Client: The target is the ribosomal processing cysteine protease Prp from Bacillota: MIRVEIYRSGDSHKGFEVTGHAGYDDEGRDIVCAAVSILSYTVLNSLEVVAGINSDDIDWSVDEKTGFMKILLQKTCLESNILFKTFETGIKLLLENYSQYISLDYKEV

The starting nanobody is: QLQLVESGGGLVQAGGSMRLSCAASRNDGIILMGWHRQAPGKQRELVAKIPWSLKKYADSVKGRFTISRDNTKNTVYLQMNSLKVEDTAVYYCAALDFVDGRTYWGQGTQVTVSS

A model of the two together, with the target as the first chain:
């Protein structure tokens, strides 16, 4: 199961954490893992490439062996909030058909 | 199936420079690329990662090594400057294929730094 935890401070989104593996397909065709991966990496890179946030201000880590990713911003802006809320929307879309493979929770930070 | 081919290793004097290359067998489906290394008697450790444009380095190489990527060729590079004897290791390329959700590894290239 993929576990998604969204970091919030009031109405602001400050990042997210993704852990685990979906277990949807063991034959190297895990579309659930692929969907979460492209969504999470798109947001990670868009913080710099689209939102213009300095890479030194982005606190992130990735461990592909464990399926771990974490992003946390100390300072948020309009653009980062939009990107993190877009991430949340993407996870909610996946939950409509893959809820046995993905969980979504929130953490106040 | 994804194949990774490392090149550019060899022998270099301490203080010298060396550039490693790793080419992926396909042009699509690759998100994260990176370099790890394994010194004799040690566990494999991260050297650098490049998810696309962002970069992260192990503390031991920060300021000396530069990871870069040619996304049109699915090739990742590691420029190693100010090399030290402790940088001696087998260097492994890694890539995440987002289509199958798996990380693939190269066979490794030996880097030997002599004093």
């Amino acid at each position: 199961m993929i576990r998604v935890e969204i970091y919030r401070s009031g109405d602001s989104h400050k990042g997210f954490e993704v852990t685990g593996h979906a277990g949807y397909d063991d034959e190297g065709r895990d579309i659930v893992c692929a969907a979460v991966s492209i969504l999470s990496y798109t947001v990670l890179n868009s913080l710099e490439v689209v939102a213009g946030i300095n890479s030194d201000d982005i606190d992130w880590s990735v461990d592909e062996k464990t399926g771990f990713m974490k992003i946390l911003l100390q300072k948020t802006c309009l653009e980062s909030n939009i990107l993190f809320k877009t991430f949340e929307t993407g996870i909610k879309l996946l939950l409509e058909n893959y809820s046995q493979y993905i969980s979504l929770d929130y953490k106040e930070v | 199936q994804l194949q990774l081919v490392e090149s550019g290793g060899g022998l270099v004097q301490a203080g010298g420079s060396m550039r490693l290359s790793c080419a992926a067998s396909r042009n699509d489906g690759i998100i994260l690329m990176g370099w790890h290394r394994q010194a004799p008697g040690k566990q494999r450790e991260l050297v650098a990662k490049i998810p696309w444009s962002l970069k992260k380095y192990a503390d031991s190489v920060k300021g000396r090594f530069t990871i870069s990527r040619d996304n049109t060729k699915n090739t990742v590079y590691l420029q190693m400057n100010s090399l030290k004897v402790e940088d001696t290791a087998v260097y492994y390329c890694a890539a995440l294929d987002f289509v199958d959700g798996r990380t693939y590894w190269g066979q490794g290239t030996q880097v030997t730094v002599s004093s």

How does it sit?

Consultant: Every structure, gain, loss and tie here is a computational estimate, not a measurement. Numbering runs sequentially along each chain, without an antibody scheme.

The binder's Ile31 and Leu32 in CDR1, Pro51 in CDR2 and Leu96 in CDR3 gather around Tyr41 on a target helix. CDR2 also spans the target's helical Leu44, Asn45 and Glu48 and its strand residue Trp60. Binder Lys49 hydrogen-bonds to the backbone of target Val62 and forms a salt bridge with target Glu64. CDR3 reaches the target's Ala34, Ile38 and the loop around Gly28. This design is our first baseline.

Client: What about valine in place of Ile31 and phenylalanine in place of Ser53?

Consultant: Ile31 rests on target Tyr41, while Ser53 in CDR2 hydrogen-bonds to target Glu48 and, through backbone, Asn45. Predicted binding is reduced. No reliable pose emerges, though phenylalanine clearly lacks serine's hydrogen-bonding hydroxyl.

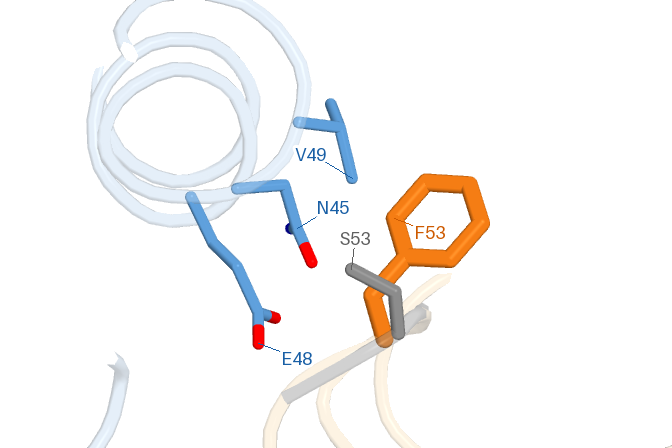
Phenylalanine (orange) in place of Ser53 (gray), with target Asn45, Glu48 and Val49 (blue). Dashes in these pictures mark polar contacts in a single prediction; the text follows the consensus of the predictions, so the two can differ.

Client: And valine in place of Lys55, with serine in place of Asp100?

Consultant: Lys55 in CDR2 grazes target Trp60, and Asp100 in CDR3 lies against target Gly28. This design comes out behind in the prediction. Its placement is too uncertain for contacts to explain why.

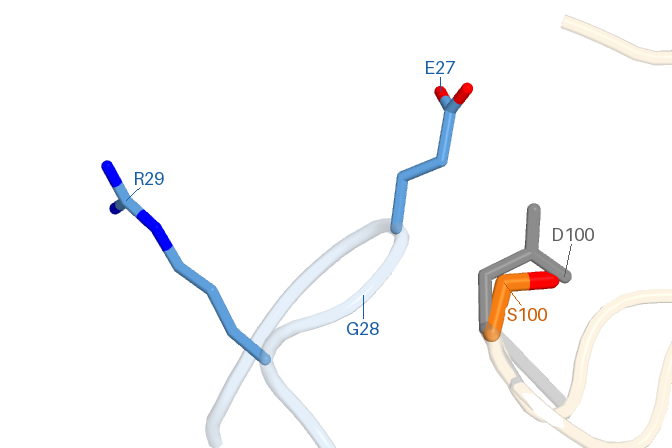
Serine in place of Asp100, with target Glu27, Gly28 and Arg29.

Client: How about asparagine in place of Ser53 and methionine in place of Leu54?

Consultant: Ser53 bonds to target Asn45 and Glu48; its neighbour Leu54 nestles among target Leu44, Glu48, Ser55 and Trp60. Predicted binding is essentially unchanged, so the baseline stays. Asparagine keeps both bonds and reaches target Val49, while flexible methionine adds target Asn45 and Ile58. Both seem to preserve the original chemistry, and the extra contacts bring no evident benefit.

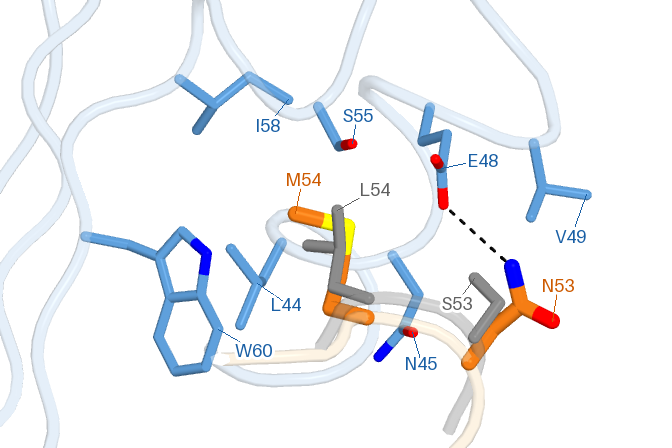
Methionine in place of Leu54 and asparagine in place of Ser53, with target Leu44, Asn45, Glu48 and Trp60.

Client: What happens with histidine in place of Leu32 and aspartate in place of Lys56?

Consultant: Leu32 touches target Tyr41 and Glu64. Lys56 in CDR2 lies along target Trp60 and bonds to its backbone. The modelled interaction gets much weaker, with no dependable pose. Aspartate cannot donate lysine's hydrogen bond and histidine is more polar than leucine, so either could be responsible.

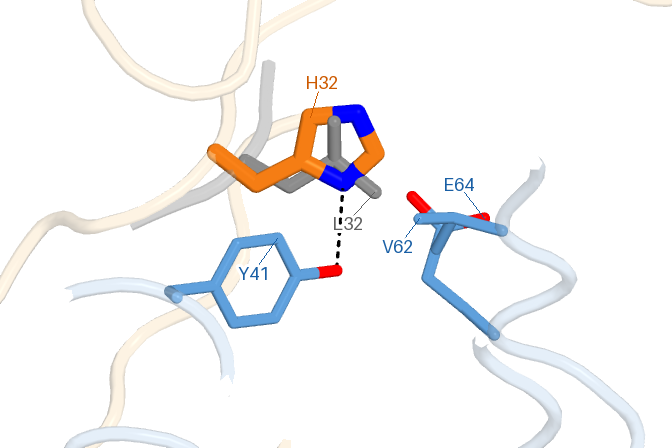
Histidine in place of Leu32, with target Tyr41, Val62 and Glu64.

Client: And tyrosine in place of Trp52, with glutamine in place of Gly101?

Consultant: Trp52 in CDR2 leans on target Asn45; Gly101 in CDR3 has no lasting contact. This design comes out ahead in the prediction, and both edits enter the baseline. Tyrosine covers target Asn45 and Val49, while glutamine meets target Cys33 and Ala34 and hydrogen-bonds to Ser37 on that helix. Binder Leu96 gains target Glu64, though binder Ser53 loses its backbone bond. Wider helix coverage may explain the gain, but neither edit is isolated.

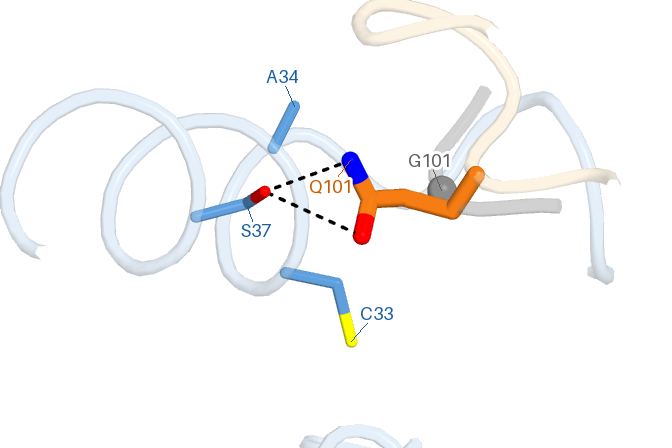
Glutamine in place of Gly101, with target Cys33, Ala34 and Ser37.

Client: What about methionine in place of Phe98 and glycine in place of Arg102?

Consultant: In CDR3, Phe98 covers target Ala34 and Ile38, while Arg102 has no stable partner in this baseline. The design is expected to be a weaker binder. Methionine retains only target Ile38, suggesting poorer coverage of this nonpolar patch, and glycine may loosen the loop.

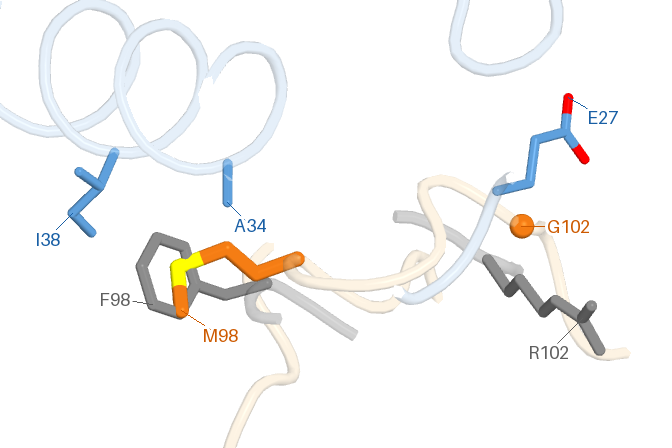
Methionine in place of Phe98 and glycine in place of Arg102, with target Glu27, Ala34 and Ile38.

Client: Suppose we have threonine in place of Asp100 and glutamate in place of Arg102?

Consultant: Neither holds a steady contact in the baseline. Predicted binding stays about level, and neither edit is kept. Threonine meets target Gly28, but glutamate sits near the like-charged target Glu27, and binder Phe98 loses target Ala34. Opposing effects may cancel.

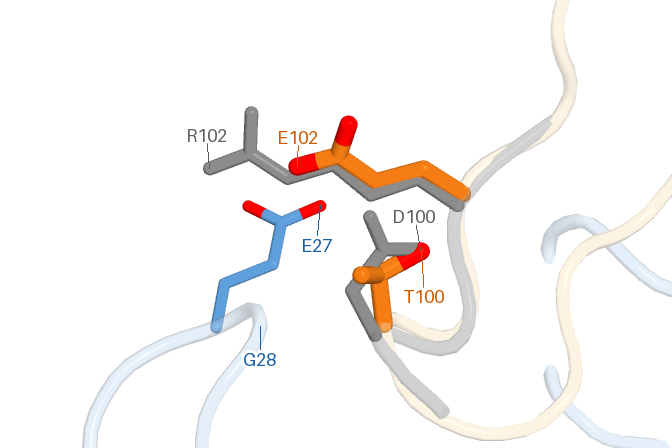
Threonine in place of Asp100 and glutamate in place of Arg102, with target Glu27 and Gly28.

Client: And glycine in place of Tyr52, with glutamine in place of Val99?

Consultant: Tyr52 lies over target Asn45 and Val49; Val99 in CDR3 just brushes target Ala34. The modelled interaction gets weaker. Glycine scarcely reaches target Asn45, and glutamine only skims target Gly28. Binder Pro51 and Ser53 gain backbone bonds to target Asn45, apparently too little to replace the ring's packing.

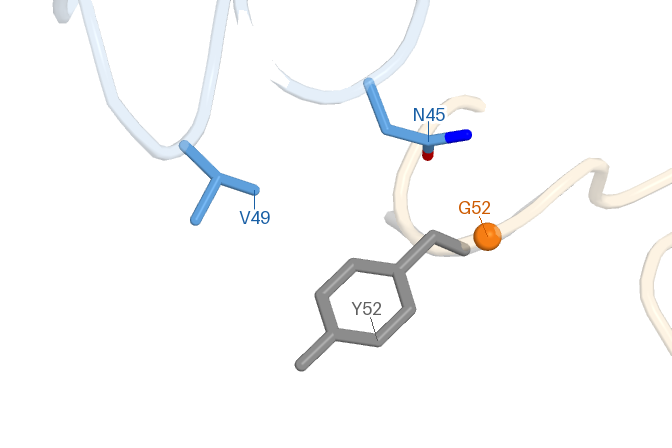
Glycine in place of Tyr52, with target Asn45 and Val49.

Client: How about valine in place of Leu54 and alanine in place of Lys56?

Consultant: Leu54 sits among target Leu44, Glu48, Ser55 and Trp60, and Lys56 bonds to that tryptophan's backbone. Predicted binding is sharply reduced. Valine no longer reaches target Ser55, alanine loses the hydrogen bond, and binder Lys49 lets go of target Val62. Despite new backbone bonds elsewhere, the hold on the target strand probably suffers.

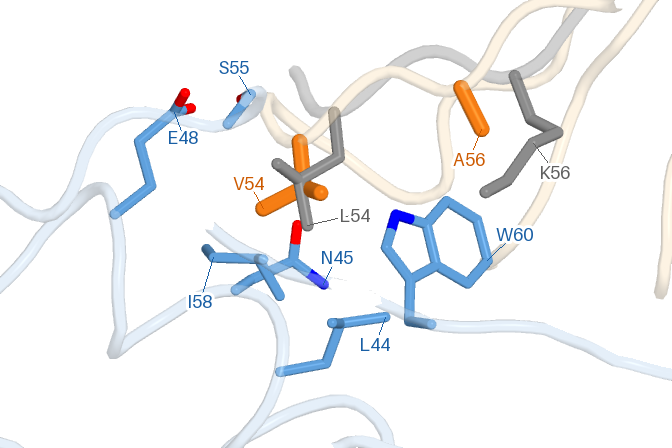
Valine in place of Leu54 and alanine in place of Lys56, with target Leu44, Glu48, Ser55 and Trp60.

Client: What of methionine in place of Ser53 and phenylalanine in place of Arg102?

Consultant: Ser53 hydrogen-bonds to target Glu48, while Arg102 has no regular partner. This design falls far behind in the prediction. Methionine touches target Val49 and makes a backbone bond to target Asn45, but the bond to the glutamate is gone, and phenylalanine finds no lasting contact. Losing that bond or arginine's positive charge could explain it.

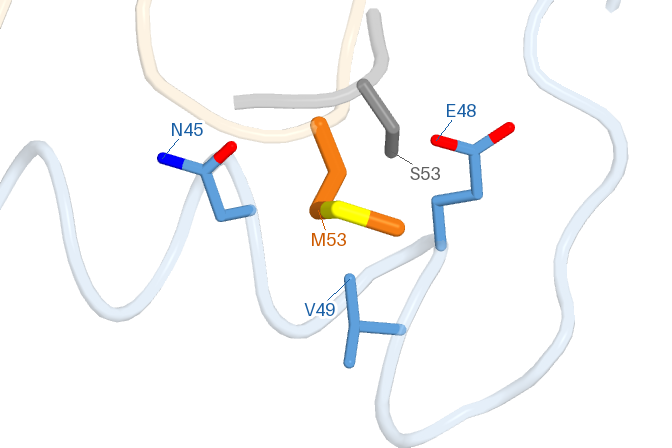
Methionine in place of Ser53, with target Asn45, Glu48 and Val49.

Client: And alanine in place of Leu32, with arginine in place of Leu54?

Consultant: Leu32 contacts target Tyr41 and Glu64, and Leu54 fills the pocket by target Leu44 and Trp60. A much weaker binder is expected, and its pose is unresolved. Plausibly alanine leaves a gap while arginine pushes charge into a partly oily site.

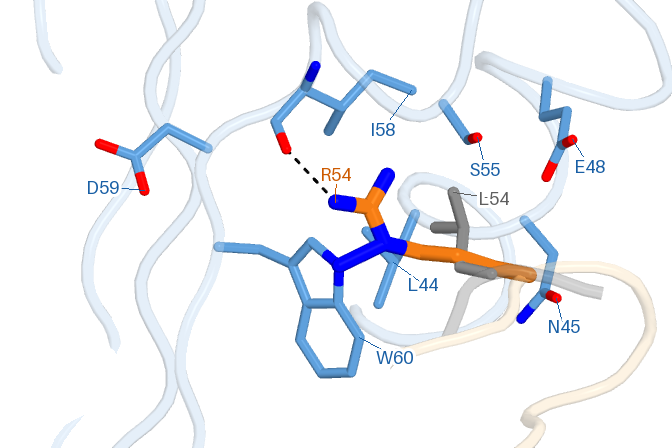
Arginine in place of Leu54, with target Leu44, Glu48, Asp59 and Trp60.

Client: What about lysine in place of Leu54 and leucine in place of Lys55?

Consultant: Leu54 occupies that same pocket, whereas Lys55 only skirts target Trp60. The modelled interaction gets far weaker, without a trustworthy pose. Since the swap preserves composition, the hydrophobic side chain probably matters specifically at position 54.

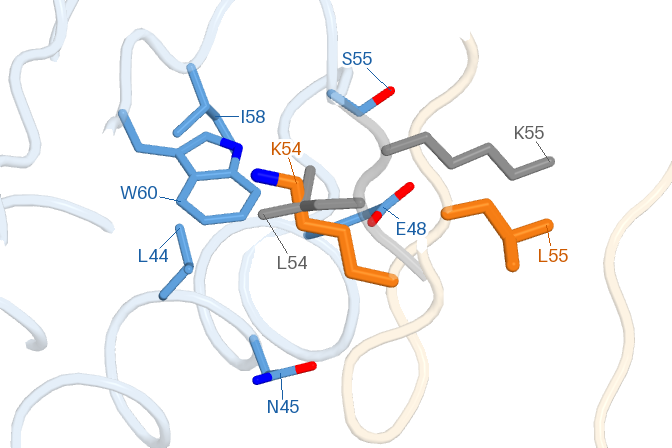
Lysine in place of Leu54 and leucine in place of Lys55, with target Leu44, Glu48 and Trp60.

Client: And phenylalanine in place of Tyr52, with glycine in place of Gln101?

Consultant: Tyr52 touches target Asn45 and Val49, while Gln101 engages target Cys33, Ala34 and Ser37. Predicted binding is greatly reduced, and no clear arrangement emerges. Removing glutamine's contacts is a plausible cause, although tyrosine's hydroxyl disappears too.

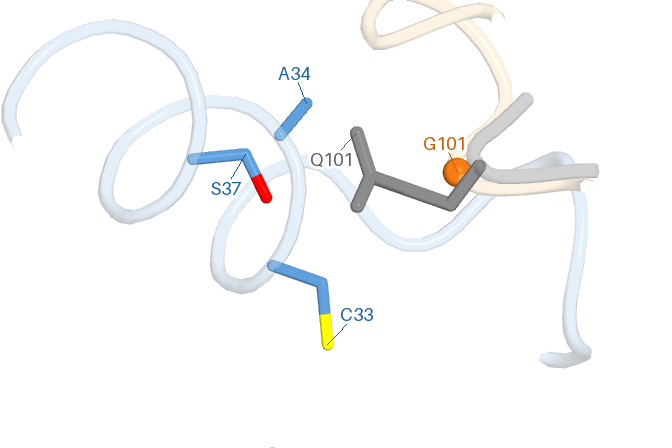
Glycine in place of Gln101, with target Cys33, Ala34 and Ser37.

Client: How about phenylalanine in place of Leu54 and valine in place of Phe98?

Consultant: Leu54 sits by target Leu44 and Trp60, and Phe98 on target Ala34 and Ile38. The prediction puts this design far behind. Phenylalanine keeps the pocket contacts and adds target Ile58, but valine trades both nonpolar partners for target Ser37. Binder Lys49 loses its backbone bond, and binder Leu32 and Leu96 leave target Glu64. Valine may be too short, or the new ring may shift the binder.

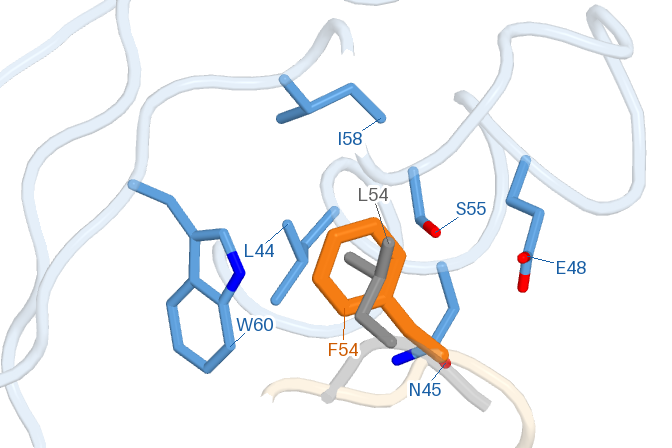
Phenylalanine in place of Leu54, with target Leu44, Glu48, Ile58 and Trp60.

Client: What happens with valine in place of Tyr52 and leucine in place of Phe98?

Consultant: Tyr52 covers target Asn45 and Val49, and Phe98 target Ala34 and Ile38. The prediction is roughly a tie, leaving the baseline in place. Valine touches target Asn45 and forms a backbone bond with it, leucine meets target Ser37 and Ile38, and binder Leu54 and Arg102 gain contacts. Aromatic rings seem dispensable here if other packing compensates.

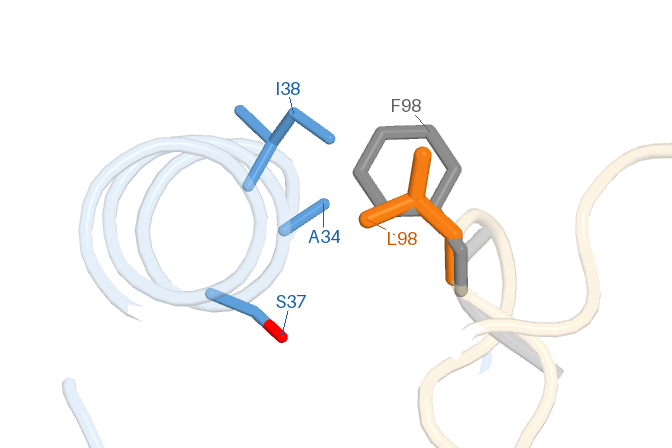
Leucine in place of Phe98, with target Ala34, Ser37 and Ile38.

Client: And alanine in place of Pro51, with glycine in place of Gln101?

Consultant: Pro51 fits against target Tyr41, Leu44 and Trp60; Gln101 reaches target Cys33, Ala34 and Ser37. Predicted binding is reduced. Alanine loses target Leu44, and glycine merely brushes target His21 and Cys33. Both smaller residues probably give up useful contact, despite some gains elsewhere.

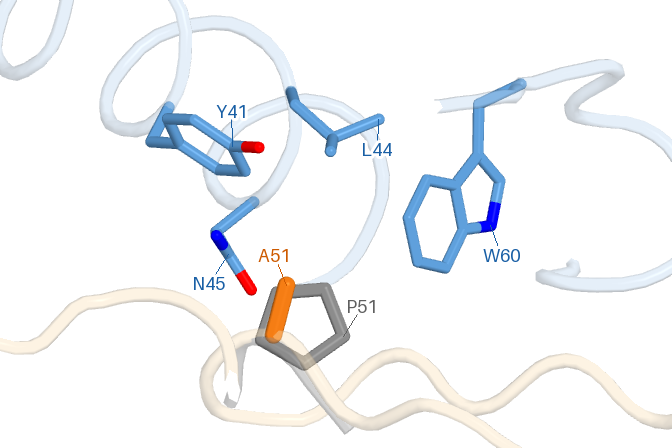
Alanine in place of Pro51, with target Tyr41, Leu44, Asn45 and Trp60.

Client: What about valine in place of Ile31 and leucine in place of Lys55?

Consultant: In this baseline Ile31 rests on target Ile38 and Tyr41, and Lys55 hardly meets target Trp60. The design is expected to be a much weaker binder. With no credible pose, reduced helix packing and lost positive charge are only possible explanations.

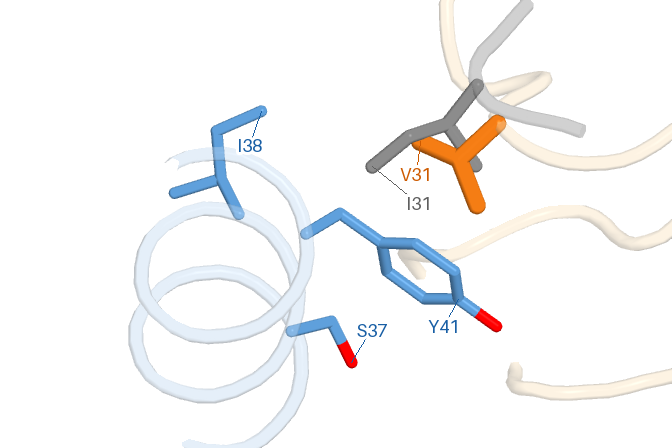
Valine in place of Ile31, with target Ser37, Ile38 and Tyr41.

Client: And serine in place of Asp97, with threonine in place of Asp100?

Consultant: Neither CDR3 aspartate touches the target consistently. The modelled interaction gets much stronger, and both edits join the baseline. Contacts do not explain this: serine has no steady partner, and threonine only grazes target Gly28. Removing two negative charges may ease repulsion from the target's acidic Asp26 and Glu27, or alter the loop's shape. The earlier designs that replace Asp100 without benefit also remove a positive charge, which fits the first idea without proving it.

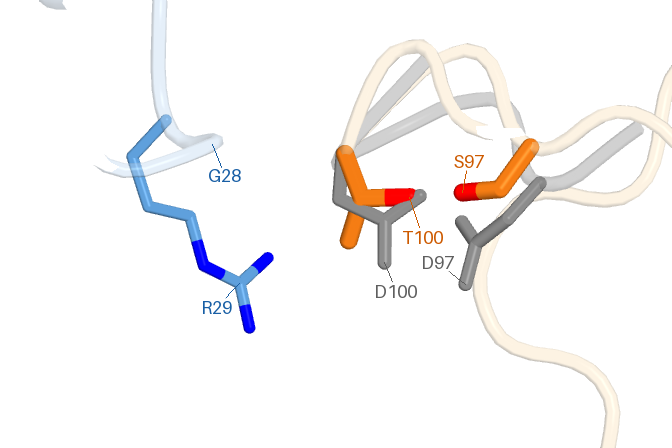
Threonine in place of Asp100 and serine in place of Asp97, with target Gly28 and Arg29.

Client: Which design is best overall?

Consultant: The one carrying Tyr52, Ser97, Thr100 and Gln101. Its predicted binding is greatly improved over the start, and its interface is modelled with confidence. Its sequence is: QLQLVESGGGLVQAGGSMRLSCAASRNDGIILMGWHRQAPGKQRELVAKIPYSLKKYADSVKGRFTISRDNTKNTVYLQMNSLKVEDTAVYYCAALSFVTQRTYWGQGTQVTVSS

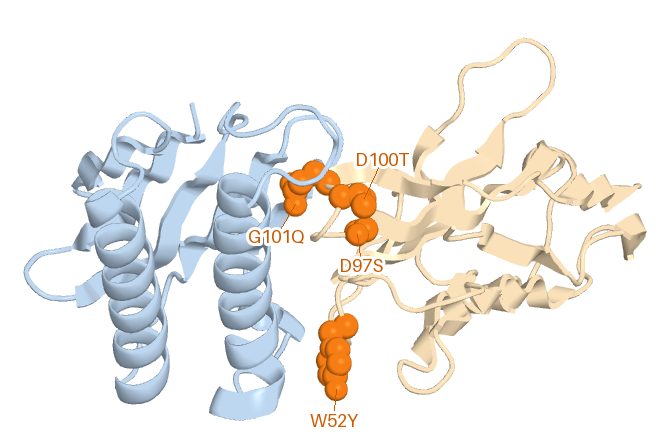
The whole final complex, with the target pale blue, the binder pale orange and side chains that differ from the start as orange spheres.

Client: So what does this target want from a binder?

Consultant: The edits come in pairs, so individual preferences are inferences. The predictions favor a hydrophobic centre: binder Ile31 and Pro51 against target Tyr41, leucine or methionine at 54 by target Leu44 and Trp60, and phenylalanine or perhaps leucine at 98 on target Ile38. Position 52 suits a packing side chain such as tyrosine, and binder Leu32 and Leu96 rest against target Glu64.

Around that centre, they favor binder Lys49 and Lys56 bonding to the target strand, serine or asparagine at 53 for target Glu48, and glutamine at 101, although its only steady final contact is target Cys33. Small, neutral polar residues suit positions 97 and 100.

They disfavor designs that put charge at 54, strip away packing side chains or give up the CDR2 lysines, and they suggest keeping acidic residues out of CDR3.